The surface covered by this nanobody comprised one face of a helix and the neighbouring β-strand of a BON domain-containing protein from Rhodothermus.

Target sequence: MTLGHSPSPSHTASDHALALRLARVLEQIPACAIHVYVVEGHVTLCGRVASEDVLTQLLERVRTTPGVRSVKSSVHVLSTTPPISPLGI

Starting nanobody: QVQLQESGGGLVQAGGSLRLSCAASGTSLSIYTMGWYRQAPGKQREWVAGISGSTIRAYADFVKGRFTISRDNAKNTVFLQMNSLKPEDTAVYYCNRLDEDIDHPDFPWGKGTQVTVSS

Here is the predicted structure of the unmutated complex.
Amino acid sequence: MTLGHSPSPSHTASDHALALRLARVLEQIPACAIHVYVVEGHVTLCGRVASEDVLTQLLERVRTTPGVRSVKSSVHVLSTTPPISPLGI
Amino acid sequence: QVQLQESGGGLVQAGGSLRLSCAASGTSLSIYTMGWYRQAPGKQREWVAGISGSTIRAYADFVKGRFTISRDNAKNTVFLQMNSLKPEDTAVYYCNRLDEDIDHPDFPWGKGTQVTVSS
Repeated sequence: MTLGHSPSPSHTASDHALALRLARVLEQIPACAIHVYVVEGHVTLCGRVASEDVLTQLLERVRTTPGVRSVKSSVHVLSTTPPISPLGI
Repeated sequence: QVQLQESGGGLVQAGGSLRLSCAASGTSLSIYTMGWYRQAPGKQREWVAGISGSTIRAYADFVKGRFTISRDNAKNTVFLQMNSLKPEDTAVYYCNRLDEDIDHPDFPWGKGTQVTVSS
């Protein structure tokens, strides 16, 4: 076999393309740090975003990306208000 | 001409860890979405992980949280941290651009780095 000339990830070709599309979409969303897992259009997200508005935007953009069949999210919002813990409550 | 050099592979027992590196010359990796791929004997190369910008990371499902892609643009290097390794992870690992067409003549594949996971 010729080294390194396989034209596609043969077992994940559609996942590869979806991952690329999602990476490009998510780069447009400021202040996010996201890990994306892809299998046959089923997308799992985890990581952090700056606010609830960013989370809403992120989820909408991911859901509407061509090839996405479902989205599962455990993305956390970074606090934009003083956290309760440092106040001793 | 872009040259990619993968390193960090080796023989490890199941459950073990390895950290792969991909160093580049002839281009700045910071301008690309980069990926890791693997190829087992007799099989086609398959996508493993990708990194876009500094904070967007994507993974094939078989990774299942065991691998982490990262990069250091100052060193022009991409990494793959591999934990909880399984025998089915045995393959030659390669880095390249994550793109719809991964066989560009201006961005040739490196030799790869062998990962062998024994049970």

All structures and effects on binding were computed, not measured. Numbering is sequential along each chain and follows no antibody scheme.

In the starting model, the binder's CDR2 and adjoining framework paired backbone to backbone with the target strand from Ile34 to Val38, while binder Trp47, Ile56 and CDR3 lay against the helix. Each mutant was made from the incumbent, the best design up to that point, and compared with it.

The first mutant had isoleucine in place of Ser28, a CDR1 residue with no lasting target contact. In short, binding was likely unchanged. The isoleucine also stayed clear of the target, which probably explained the indifference, and the starting design remained the incumbent.

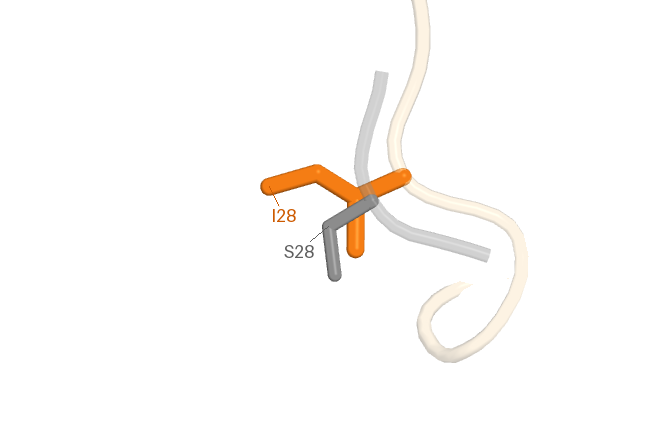
Isoleucine (orange) in place of binder Ser28 (gray), with no target residue (blue in other close-ups) near enough to draw. In every panel, a dashed line is a polar contact in that particular model; a bond that most other predictions lack is treated as absent in the text.

Next came asparagine in place of Thr33, a CDR1 residue that grazed target Leu20 and Glu27. This form was predicted to grip the target less tightly. It could not be placed reliably, so the cause was uncertain, but a polar amide may have suited the edge of a leucine less well than threonine's methyl group.

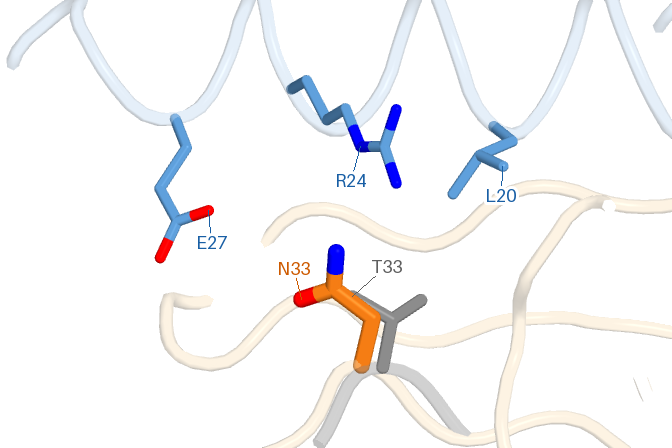
Asparagine in place of binder Thr33, with target Leu20, Arg24 and Glu27.

A double mutant put asparagine in place of both Tyr59 in CDR2 and Ile102 in CDR3. The tyrosine had rested against target His35 and Tyr37 and paired with the backbone of target Val36 and Val38; the isoleucine had only brushed target His16. Computationally, the mutant bound unfavorably compared with the incumbent. No dependable pose emerged. Losing the aromatic ring was a plausible cause, although the substitutions were not tested separately.

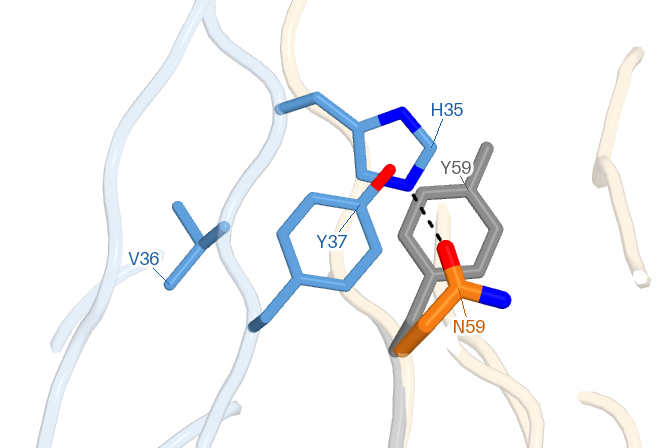
Asparagine in place of binder Tyr59, with target His35, Val36 and Tyr37.

Within CDR2, threonine in place of Gly53, which skimmed target Glu27, was combined with proline in place of the strand-pairing Tyr59. The predicted effect on binding was severely detrimental, and the mutant's position on the target was unresolved. Proline lacks a backbone amide hydrogen and fits β-strands poorly, so it probably disrupted the pairing as well as removing the aromatic ring. The threonine may have contributed too.

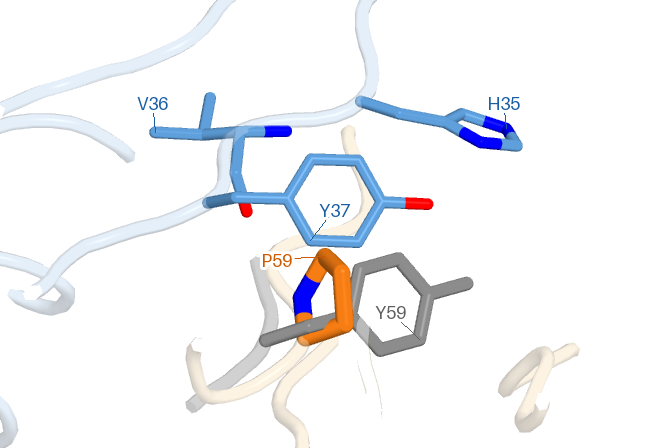
Proline in place of binder Tyr59, with target His35, Val36 and Tyr37.

Glycine went in place of both Ser52 in CDR2 and Asp99 in CDR3. The serine had hydrogen-bonded to target Glu27, while the aspartate had made a salt bridge with target Arg24 and, through its backbone, a hydrogen bond to target His16. The upshot was likely worse binding. With no trustworthy structure, lost polar contacts could not be distinguished from added loop flexibility as the cause.

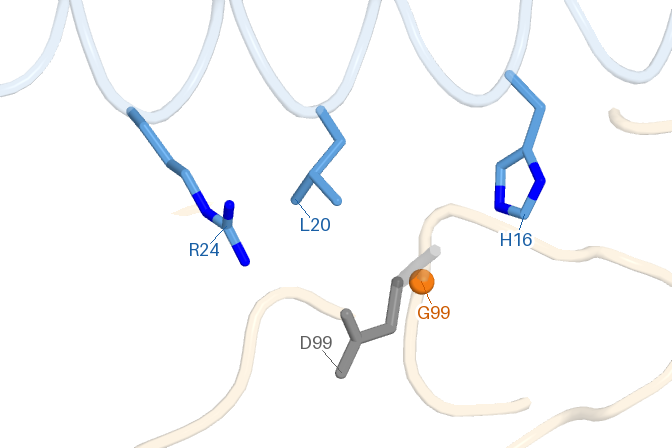
Glycine in place of binder Asp99, with target His16, Leu20 and Arg24.

Another mutant carried phenylalanine in place of Tyr59, on the target strand, and serine in place of Asp103, a CDR3 residue lying against target His5. In the model it held the target about as tightly, and it was not kept. Phenylalanine preserved the packing and backbone pairing, suggesting that the ring mattered more than the hydroxyl. Ser103 made no stable contact. Binder Asp99 lost its salt bridge, while binder Glu100 gained one with target Arg21 and packed against target Ala17.

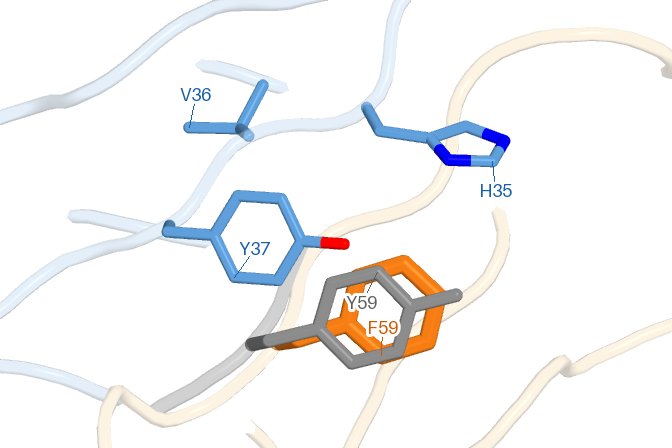
Phenylalanine in place of binder Tyr59, with target His35, Val36 and Tyr37.

Leucine was then put in place of Glu100, a CDR3 residue that in the incumbent only grazed target Leu20. By computation, this binder compared very unfavorably with the incumbent. It had no reliable pose, and so faint an original contact did not explain the loss. The negative charge may have complemented the arginines on the target helix.

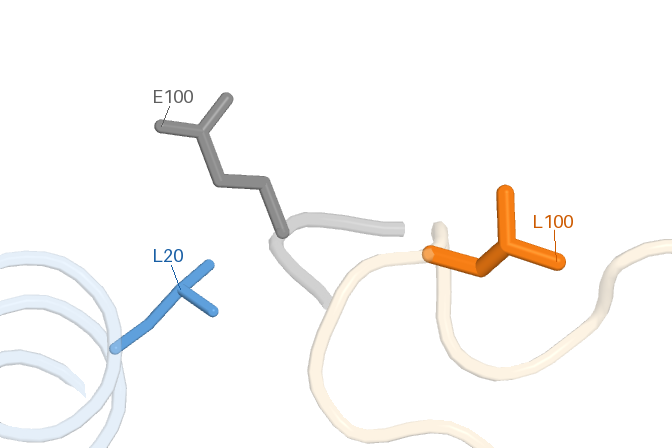
Leucine in place of binder Glu100, with target Leu20.

Also in CDR3, tyrosine in place of Leu98, which lay against target His16 and Leu20, accompanied valine in place of Asp103, the neighbour of target His5. The modelled effect was neutral, and the incumbent stood. Tyr98 kept the packing and hydrogen-bonded to the backbone of the same helix residues, while Val103 made no lasting contact. The binder shifted, however, and its Tyr59 and Asp61 lost their pairing with target Val38, so gains on the helix may have been offset on the strand.

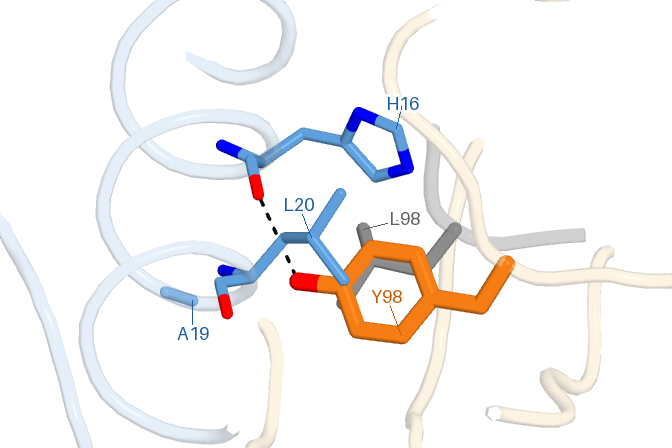
Tyrosine in place of binder Leu98, with target His16, Ala19 and Leu20.

Glycine in place of Ser52, the partner of target Glu27, recurred alongside serine in place of Arg57. That CDR2 arginine had paired with the backbone of target Ile34 and Val36, and both leaned on and hydrogen-bonded to target His35. Put briefly, binding was likely unchanged, and neither substitution was retained. Ser57 kept the pairing and the bond to the histidine, suggesting that arginine itself was dispensable. Gly52 hardly reached the glutamate, and binder Asp99 lost its salt bridge. Tolerance of Gly52 here hinted that Gly99 had been the liability in the earlier double-glycine mutant.

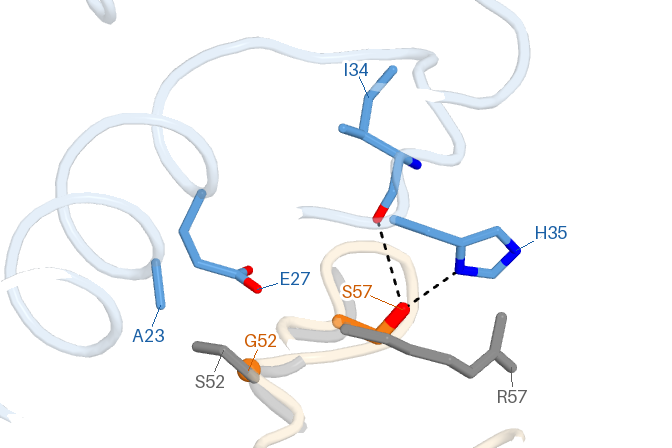
Serine in place of binder Arg57 and glycine in place of Ser52, with target Ala23, Glu27, Ile34 and His35.

The next substitution was glycine in place of Ala58, a CDR2 residue in light contact with target Ala19 and Val36. This form was expected to grip far less tightly, and its placement was uncertain. Glycine probably loosened the binder's pairing strand and left a gap between the target's helix and strand.

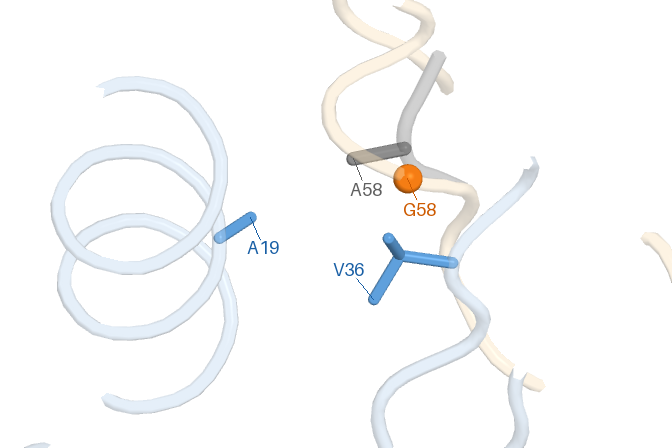
Glycine in place of binder Ala58, with target Ala19 and Val36.

Tryptophan went in place of Thr55, a CDR2 residue that hydrogen-bonded to the backbone of target Cys32 and Ile34 and rested on target Ala33. Computationally, the mutant bound comparably to the incumbent and was not adopted. The pose moved, Trp55 merely brushed target Ile34, and binder Asp99 lost its salt bridge. The contacts did not explain why these losses cost so little.

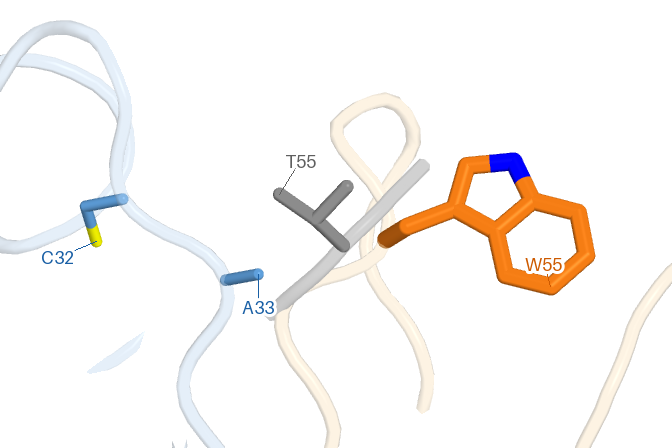
Tryptophan in place of binder Thr55, with target Cys32 and Ala33.

Valine in place of Arg57, beside target His35, was paired with glutamine in place of Leu98, which covered target His16 and Leu20. The predicted effect was detrimental, with no convincing pose. Unlike arginine or serine, valine offered the histidine no side-chain hydrogen bond, and glutamine was less hydrophobic than leucine or tyrosine. Either could have been responsible.

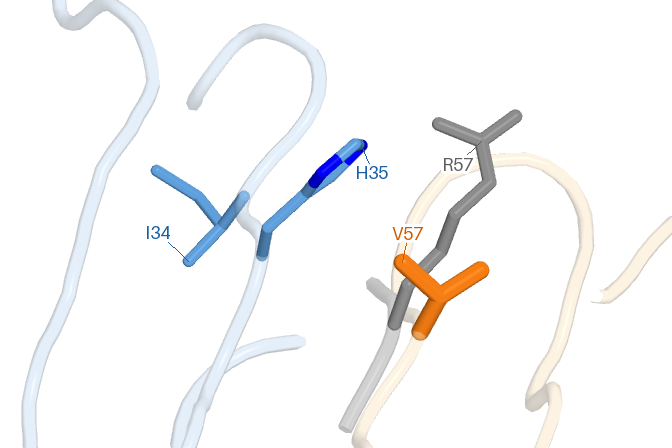
Valine in place of binder Arg57, with target Ile34 and His35.

A further CDR2 mutant had phenylalanine in place of Ser52, which bonded to target Glu27, and isoleucine in place of Ala58, which just reached target Ala19 and Val36. In short, binding was likely better, and this became the incumbent. In a shifted pose, Phe52 lay on target Ala23, and Ile58 nestled among target Ala19, Leu22, Ala23 and Val36. Binder Lys64 reached target Tyr37, while binder Ile56 left target Ala23 and binder Asp99 lost its bond to target His16. The larger side chains probably buried more nonpolar surface around the helix's alanines, though neither could be credited alone.

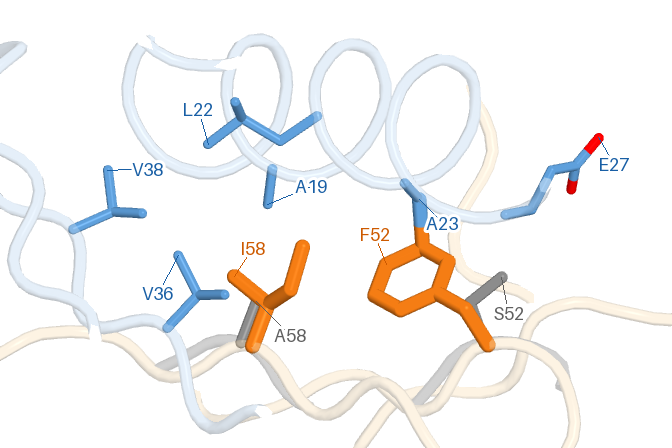
Isoleucine in place of binder Ala58 and phenylalanine in place of Ser52, with target Ala19, Leu22, Ala23, Glu27 and Val36.

On that background, serine went in place of Leu29, a CDR1 residue without a stable target contact. This form was predicted to grip far more tightly and took over as incumbent. Ser29 also stayed off the target, but binder Phe52 gained packing against target Arg24 and Glu27, and binder Ile56 returned to target Ala23. Binder Ile58 drew away from target Leu22 and Ala23, and the binder's Tyr37 lost a hydrogen bond to target His16. The effect seemed indirect, perhaps a resettling of CDR1 beside CDR2, and the contacts did not account for its size.

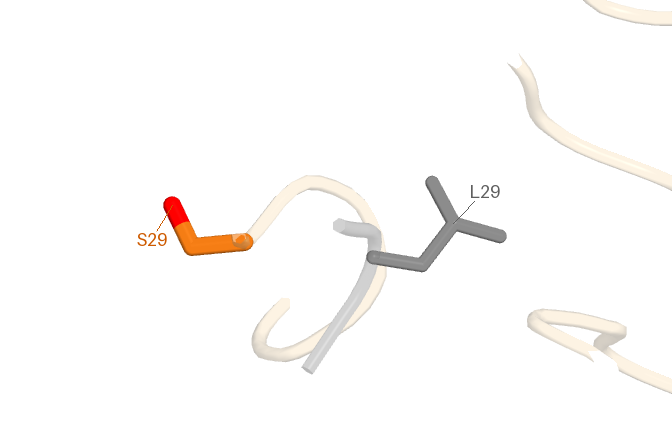
Serine in place of binder Leu29, with no target residue near enough to draw.

Proline in place of Asp103 came with tyrosine in place of Phe107; neither CDR3 residue had a persistent target contact in the incumbent. By computation, the mutant bound favorably in comparison, and both substitutions were carried forward. The new residues also made no lasting contact, but binder Tyr37 regained its hydrogen bond to target His16. Proline may have stiffened the loop, although its contribution was not separated from tyrosine's.

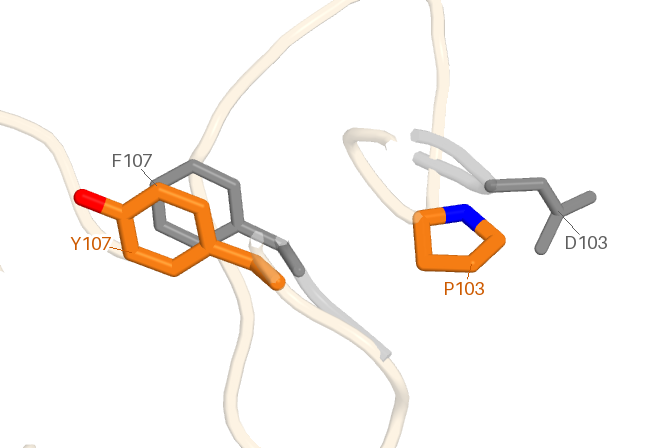
Proline in place of binder Asp103 and tyrosine in place of Phe107, with no target residue near enough to draw.

Valine was put in place of Ile102, which skimmed target His16. The computed effect was neutral, so isoleucine stayed. Valine made the same glancing contact, suggesting that the extra carbon did little.

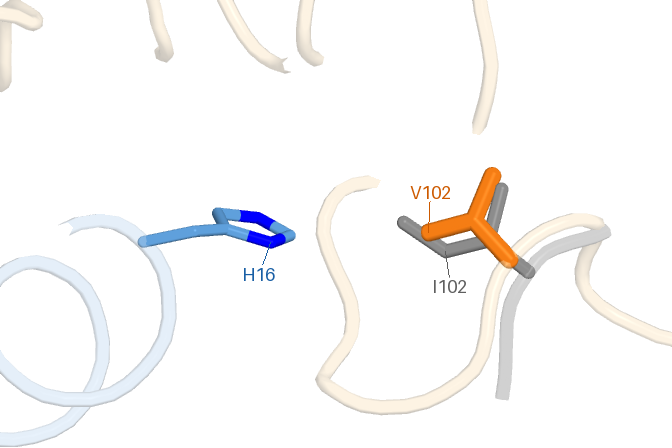
Valine in place of binder Ile102, with target His16.

Arginine went in place of Glu100, which by then lay against target Leu20 and formed a salt bridge with target Arg24. The upshot was likely much worse binding, and glutamate stayed. Arg100 lost the bridge and scarcely reached the leucine; new contacts from binder Thr55 to target Cys32 and binder Lys64 to target Tyr37 apparently did not compensate. Together with the earlier leucine mutant, this pointed to a need for negative charge here.

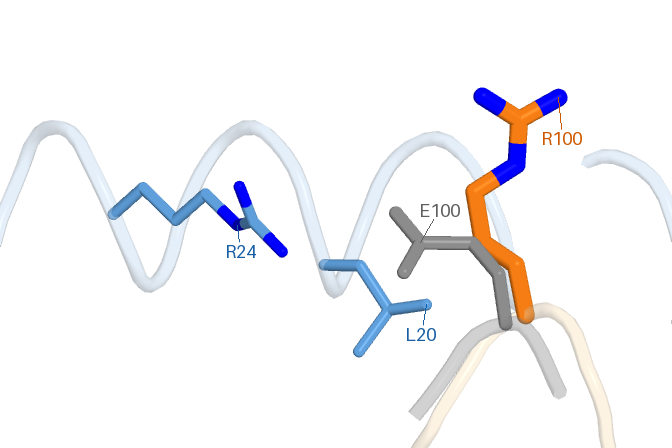
Arginine in place of binder Glu100, with target Leu20 and Arg24.

The best design overall carried serine in place of Leu29, phenylalanine in place of Ser52, isoleucine in place of Ala58, proline in place of Asp103 and tyrosine in place of Phe107. It was predicted to bind far better than the starting nanobody, through a confidently modelled interface.

Final sequence: QVQLQESGGGLVQAGGSLRLSCAASGTSSSIYTMGWYRQAPGKQREWVAGIFGSTIRIYADFVKGRFTISRDNAKNTVFLQMNSLKPEDTAVYYCNRLDEDIPHPDYPWGKGTQVTVSS

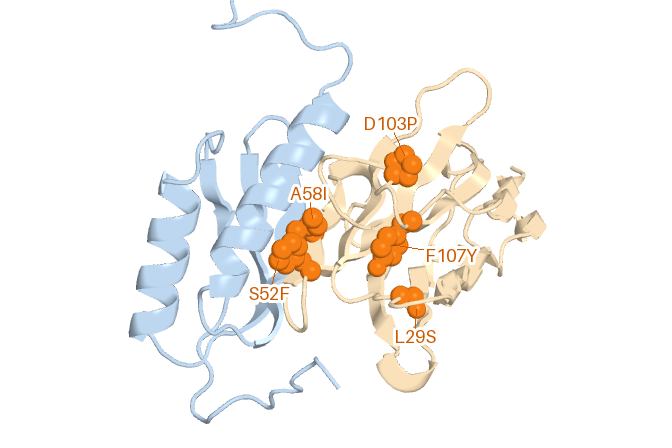
The final complex, with the target pale blue, the binder pale orange and the side chains that differ from the start as orange spheres.

The predictions favored a binder that paired with the target strand through the backbone of its residues 55, 57, 59 and 61, with an aromatic ring at 59 and, more tentatively, a hydrogen-bonding side chain at 57. Against the helix they favored hydrophobic bulk from binder Trp47, Ile56, Leu98 and the jointly introduced Phe52 and Ile58, along with acidic residues facing target Arg24, above all binder Glu100. Away from the interface, they preferred Ser29 and the combination of Pro103 and Tyr107 in the binder. They argued against glycine at binder position 58, asparagine at 33 and loss of the acid at 100. On the weaker evidence of double mutants, they also disfavored proline or asparagine at 59 and glycine at 99.